A binder for this site on the Thalassospira protein annotated as recombinase RecA faces a mixed chemical problem. The strands present hydrophobic side chains and polar backbone groups together, with acidic residues nearby. Covering the hydrophobic surface displaces water, so any polar group buried along with it needs a new partner.

The target sequence is: MKNYIQAGSSLLFVNATGATIASGSPVVVGSQIGVAAVDIADGESGTVQMCDVFSLPKSAGSAIVQGDAVIFDVAASAFVPSSEAPAEGDIVGACTAWEAAESAATSVVVKINTGVGTVTPA

The starting binder is a nanobody: DVQLVESGGGLVQPGGSLRLSCAASGFTSSIYVMGWFRQAPGKEREFIGAIITSNGKTYYAVSEKGRFTISRDNSKNTLYLQMNSLRPEDTAVYYCAASHSQVFHLGEEYFDYWGQGTLVTVSS

In silico complex, binder last:
């Protein structure tokens, strides 16, 4: 197959954040969300998962229902329900809640990049 | 709402030097990476190099060894490309690009904002 490049579940990326990305952390990749597979030192390359299901940070205060097209709150590095108003830079529509999470929960099980995400404009 | 405007392009003789500038404005606090690309007539756009805005670390395409230097003035949100020892094959439209992604790869698909381009012609 001459047009095959690679499996699409993970890619090697350079960490541009200015700090170490801890293994398991969500990171912004364009309009999508990646999950660091290992600790990635600032300016170094590391594997980032681009599909599958992960338990990821959630902001407390609002419940998330199963199947919700959750919003990634970039400033908090955490998911909120789709009913929240996104701030500039937040990623909308890229990820789906795989399980419900109660209002007080600080994590949510999410399938990443189930949709074509958008970056919230100013 | 990030705007990128390139300047400094023009006609230059082989062996000459040129410094391109890219002014960034708007929502620039979310920009983690800035970079330079170029596109020669009939060719695909190619990566030249990038700089991480938080620490100034630079990354260059292997083909650009030692001739091009990327720098950034953080106080003015301005990206520079210093090009030395220019050759006719460096004739191209040069594009400034920026990314809000927290991680990046060296392809144009990982850059979210683009300038209009500035033409560099290397010719006697």
């Amino acid at each position: 197959m001459k047009n095959y490049i690679q499996a699409g579940s993970s890619l090697l990326f350079v960490n541009a954040t200015g700090a170490t990305i801890a293994s398991g952390s969500p990171v912004v990749v364009g309009s999508q969300i990646g999950v660091a597979a290992v600790d990635i030192a600032d300016g170094e390359s590391g594997t980032v998962q681009m599909c599958d299901v992960f338990s990821l940070p959630k902001s407390a205060g609002s419940a998330i229902v199963q199947g919700d097209a959750v919003i990634f709150d970039v400033a908090a590095s955490a998911f909120v329900p789709s009913s929240e108003a996104p701030a500039e830079g937040d990623i909308v529509g890229a990820c789906t809640a795989w399980e419900a999470a109660e209002s007080a929960a600080t994590s949510v099980v999410v399938k990443i990049n189930t949709g074509v995400g958008t970056v919230t404009p100013a | 709402d990030v705007q990128l405007v390139e300047s400094g392009g023009g006609l230059v003789q082989p062996g000459g030097s040129l410094r391109l500038s890219c002014a960034a404005s708007g929502f620039t606090s979310s920009i983690y990476v800035m970079g330079w690309f170029r596109q020669a007539p009939g060719k695909e756009r190619e990566f030249i190099g990038a700089i991480i805005t938080s620490n100034g670390k630079t990354y260059y395409a292997v083909s650009e060894k030692g001739r091009f230097t990327i720098s950034r003035d953080n106080s003015k949100n301005t990206l520079y490309l210093q090009m030395n020892s220019l050759r006719p094959e460096d004739t191209a439209v040069y594009y400034c690009a920026a990314s809000h992604s927290q991680v990046f790869h060296l392809g144009e698909e990982y850059f979210d904002y683009w300038g209009q381009g500035t033409l560099v012609t290397v010719s006697s």

All structures and binding outcomes here are computed predictions rather than measurements. Numbering runs sequentially along each chain, without an antibody scheme.

The binder's CDR3 loop lies against target F13 to T17 and V27 to G30. CDR2 reaches target D42 to E44, and CDR1 meets target A16 and T17. Each variant is compared with the best design so far, initially the starting nanobody.

S101A+F104N, within CDR3, is predicted to strongly disfavor binding. Binder S101 originally touches target V29 and hydrogen-bonds to the G30 backbone, while binder F104 covers target V14 and A16. The variant has no reliable docked position. Polar asparagine may suit that patch poorly, but the two effects cannot be separated.

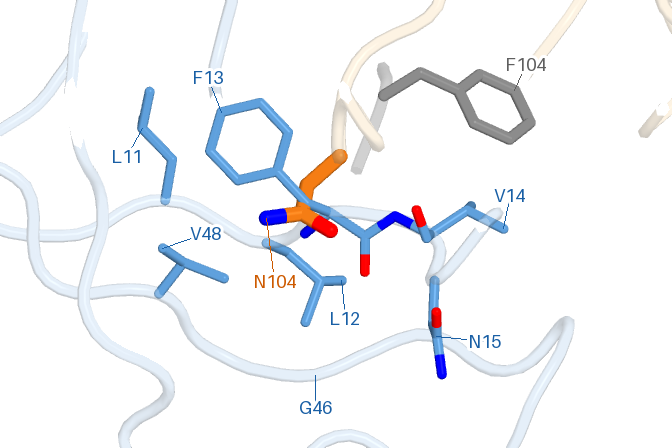
F104N is overlaid on the earlier pose near target F13, V14 and N15, with the old side chain gray, the new one orange and target residues blue. Throughout, dashed lines are the polar contacts of just the one model drawn; only those that persist from model to model count as bonds in the text.

Applied to the starting design, F104L is expected to weaken binding greatly. Besides packing, binder F104 pairs its backbone with that of target V14, and with leucine no convincing complex forms. Hydrophobicity alone seems insufficient, suggesting that the ring's size or shape matters.

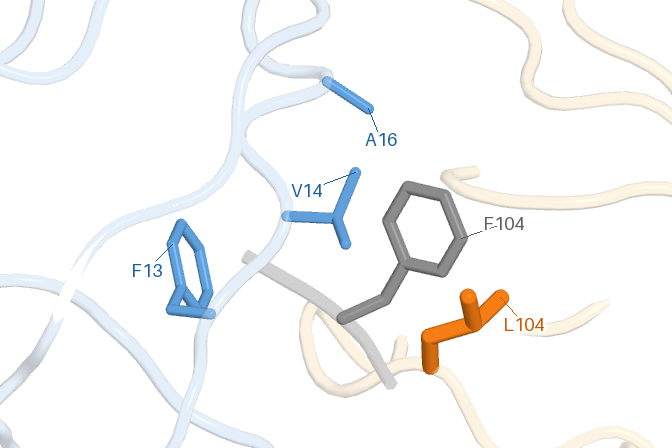
F104L is shown beside target F13, V14 and A16.

For S101R+V103Y, the model expects binding to fall steeply. Binder V103 fits against target F13, V14 and V27, and binder S101 against target V29. Both replacements are much larger, so crowding may explain why the placement becomes uncertain.

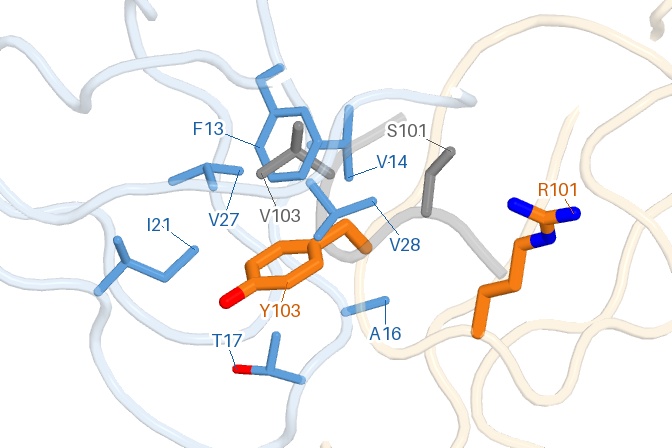
S101R+V103Y appears with target F13, V14, V27 and V28.

Y59H, within CDR2, strongly disfavors predicted binding. The tyrosine rests on target V14 and hydrogen-bonds to the G43 backbone. The variant cannot be placed reliably, perhaps because the shorter histidine cannot span both partners.

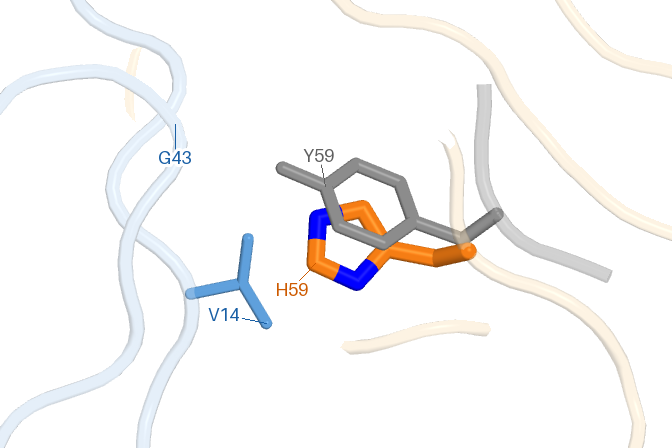
Y59H is shown with target V14 and G43.

Applied to the best design so far, N55H sharply lowers predicted binding. This CDR2 asparagine hydrogen-bonds to target D42. Histidine can also donate a hydrogen bond, but no dependable pose emerges, suggesting that its bulk or geometry fits poorly.

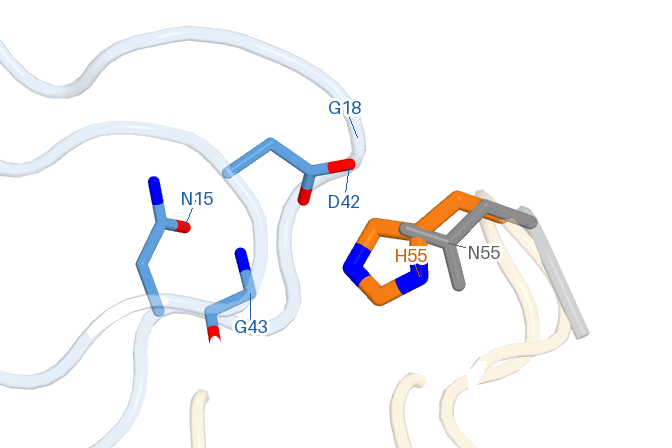
N55H is overlaid on the earlier pose near target D42 and G43.

For Q102L+Y110F, the model expects a large drop in binding. In CDR3, Q102 makes backbone hydrogen bonds with target A16 and V28, and its side chain also bonds to the V28 backbone. Binder Y110 lies on target F13 and V29. Docking becomes uncertain, plausibly because leucine lacks the amide, though the lost tyrosine hydroxyl may contribute.

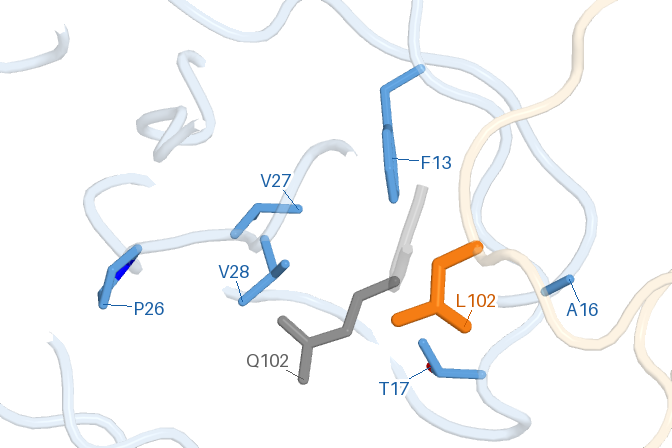
Q102L appears among target A16, T17, V27 and V28.

F27N+F104V, within CDR1 and CDR3, is predicted to disfavor binding heavily. Binder F27 has no consistent target contact here, whereas F104 covers target V14 and A16. The variant finds no settled position, consistent with a need for the ring at 104, although F27N could also disturb its own loop.

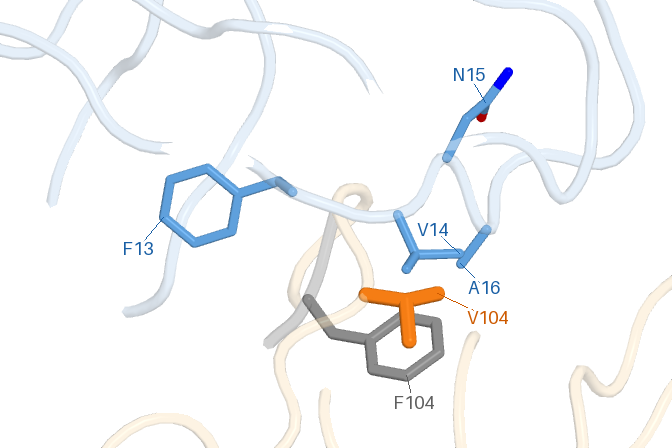
F104V is overlaid on the earlier pose beside target V14 and A16.

Applied to the best design so far, S101F is expected to impair binding severely. Phenylalanine removes the hydroxyl and adds bulk where serine meets target V29 and G30. No reliable complex results, again suggesting limited room.

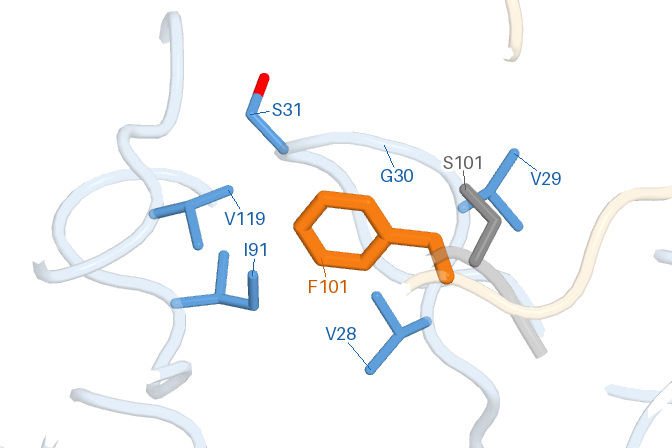
S101F is overlaid on the earlier pose near target V29, G30 and V119.

For I52L+H105S, the model expects binding to rise. In CDR2, leucine touches target A16 as isoleucine does, and in CDR3, serine keeps histidine's contact with target F13. These unchanged partners do not explain the gain. Both mutations are carried forward.

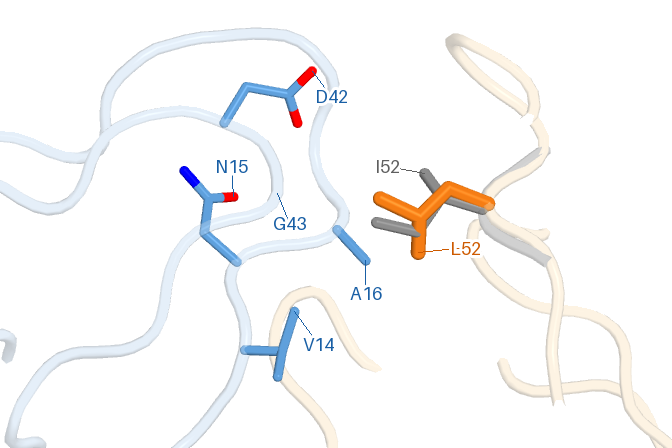
I52L is shown near target V14, N15 and A16.

S54Y+K57L, within CDR2, strongly disfavors predicted binding. Binder S54 only grazes target A16, G18 and D42, but binder K57 forms a salt bridge with target E44 and a hydrogen bond to the G43 backbone. A leucine side chain can do neither, which may explain the uncertain docking, although tyrosine's bulk could also interfere.

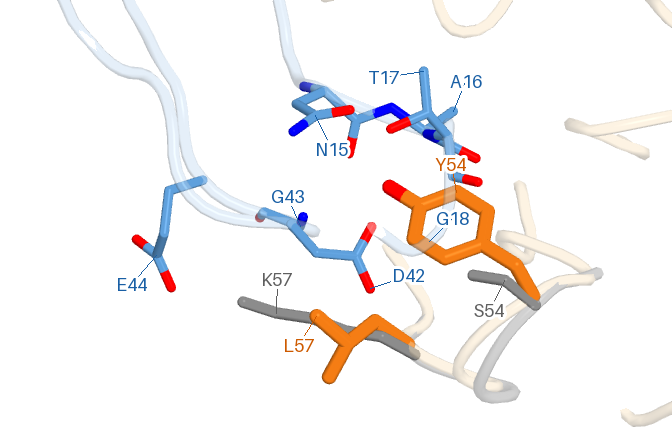
S54Y+K57L is overlaid on the earlier pose near target G18, D42, G43 and E44.

Applied to the best design so far, F104T+Y110F greatly weakens predicted binding. Threonine removes the ring over target V14 and A16, while phenylalanine preserves the one that meets target F13. The variant lacks a trustworthy pose, and earlier results make position 104 the likelier cause.

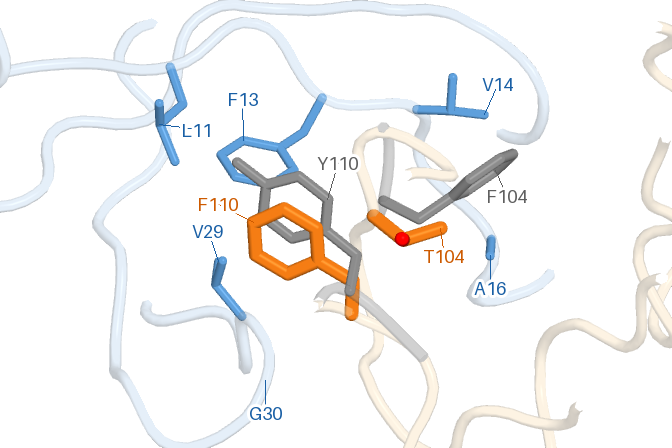
F104T+Y110F appears with target F13, V14, A16 and V29.

For T28W+K57I, the model expects binding to fall sharply. In the current design, CDR1 residue T28 hydrogen-bonds to target E88, and binder K57 pairs with target E44. Both become hydrophobic, probably a poor match for acidic partners, and the binder's placement is left unresolved.

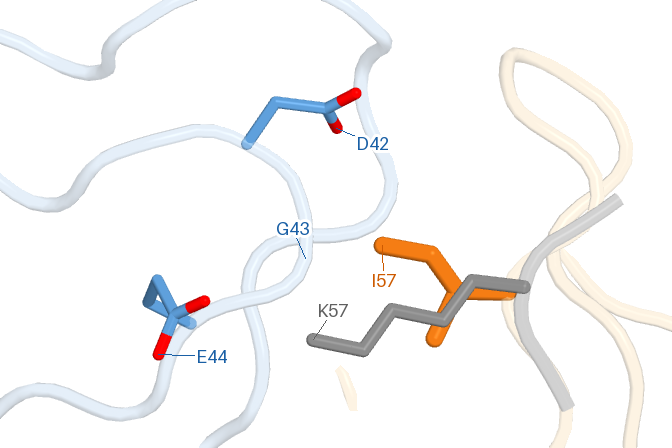
K57I is overlaid on the earlier pose beside target D42, G43 and E44.

S54R, within CDR2, is predicted to favor binding. Where serine only brushes the surface, arginine lies against target T17 and G18. No salt bridge appears, so its longer reach is a plausible source of the gain. S54R joins the best design so far.

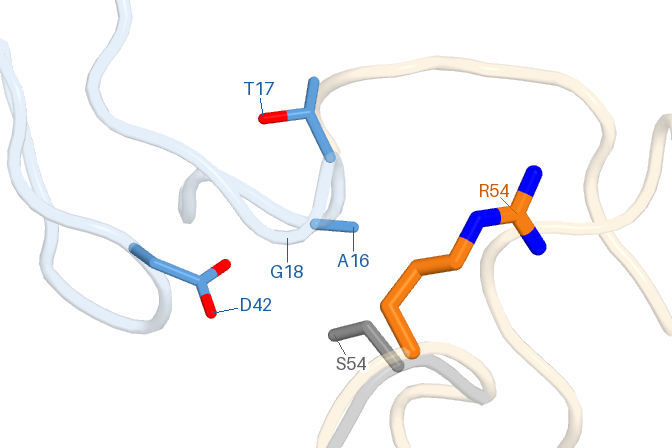
S54R is shown with target A16, T17, G18 and D42.

Applied to this updated design, R54K+H100R disfavors predicted binding. Lysine keeps the contacts with target T17 and G18. In CDR3, arginine still touches target V119, but trades histidine's packing and hydrogen bond at target G30 for similar contacts at G89. That shift may be costly, though R54K could share responsibility.

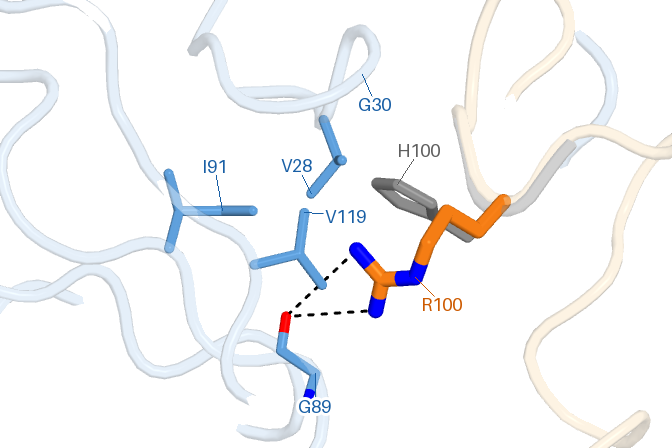
H100R appears among target G30, G89 and V119.

For F27W+F104L, the model expects binding to fall. Binder F27 now touches target E88, as does tryptophan. Leucine keeps the backbone bond and packing with target V14 but loses A16. Nearby, binder Q102 loses target V27, binder V103 loses target V14 and V27, and binder V103 and Y110 gain target V29. The ring at 104 may therefore help seat the whole loop, although F27W is also present.

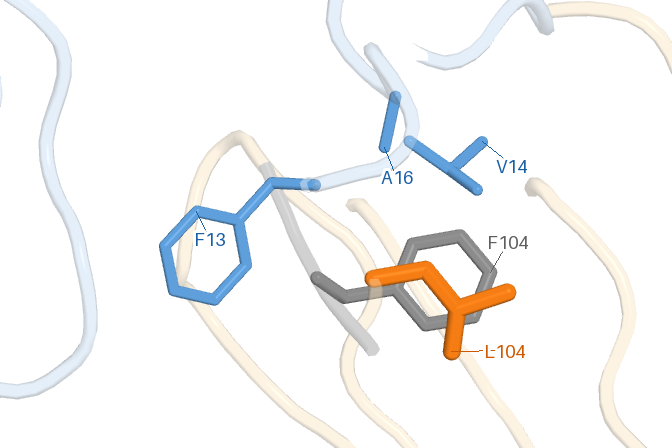
F104L is drawn against target F13, V14 and A16.

N55R+Q102H, within CDR2 and CDR3, is expected to disfavor binding strongly. The original amides hydrogen-bond to target D42 and the V28 backbone, respectively. Although arginine could complement the aspartate's charge, no credible complex forms, suggesting that precise geometry matters at one or both positions.

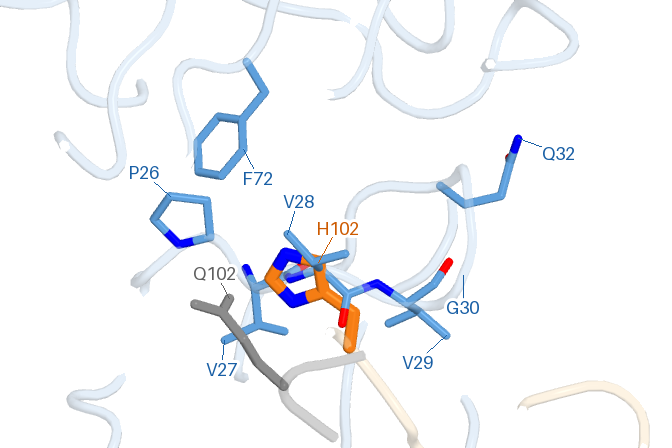
Q102H is overlaid on the earlier pose near target V27, V28 and V29.

Applied to the best design so far, Y32I+H100R greatly reduces predicted binding. Binder Y32 in CDR1 covers target A16 and T17, while binder H100 engages target G30 and V119. This variant docks unreliably, whereas the earlier one containing H100R keeps a pose, so losing the tyrosine probably adds a penalty.

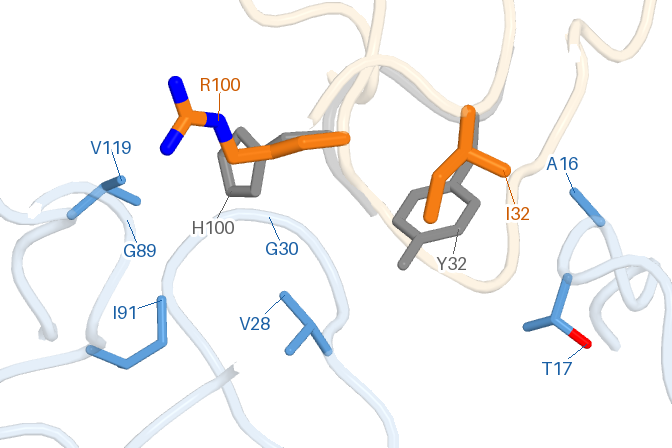
Y32I+H100R appears with target A16, T17, G30 and V119.

For L106Y+D112E, the model expects binding to rise. In CDR3, position 106 goes from no persistent contact to a glancing one with target V14, and position 112 skims target G30 before and after. Binder F104 loses target A16, so that contact seems dispensable. These changes offer no clear explanation for the gain. Both mutations are kept.

The best design overall carries I52L+S54R+H105S+L106Y+D112E. It has a confidently modelled interface and is predicted to bind far better than the start.

Its sequence is: DVQLVESGGGLVQPGGSLRLSCAASGFTSSIYVMGWFRQAPGKEREFIGAILTRNGKTYYAVSEKGRFTISRDNSKNTLYLQMNSLRPEDTAVYYCAASHSQVFSYGEEYFEYWGQGTLVTVSS

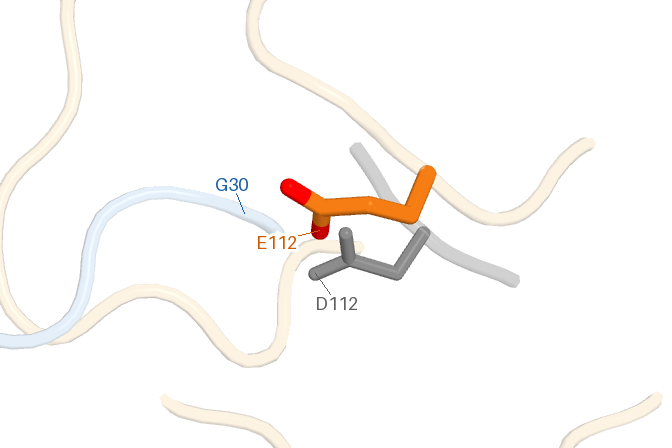
D112E is shown beside target G30.



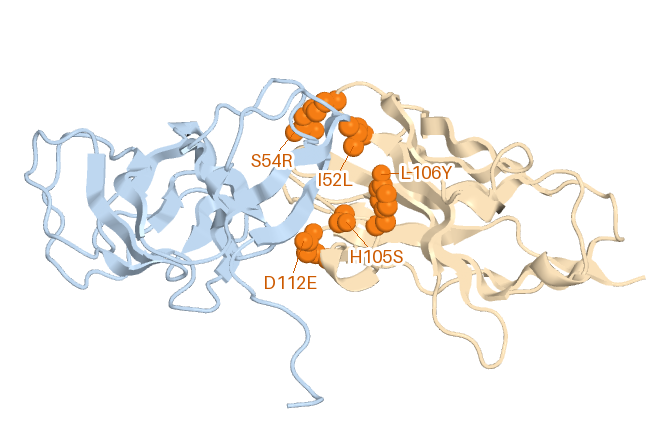
The final complex shows the target in pale blue, the binder in pale orange and side chains that differ from the start as orange spheres.

For this target, the predictions favor a CDR3 that combines backbone hydrogen bonding with closely fitted packing. That means histidine at 100 and a small serine at 101 beside target G30, glutamine at 102 against target V28, compact valine at 103 by target F13 and V27, and phenylalanine at 104 over target V14.

Around this core, they favor asparagine at 55 for target D42, lysine at 57 for target E44, tyrosines at 32 and 59, and a long arginine at 54 reaching target T17 and G18. Binder L52 with S105, and Y106 with E112, are supported only as pairs. The predictions argue against bulk at 101, smaller side chains at 104, histidine at 55 or 59, and, on the evidence of paired mutations, hydrophobic replacements at 57 or 102.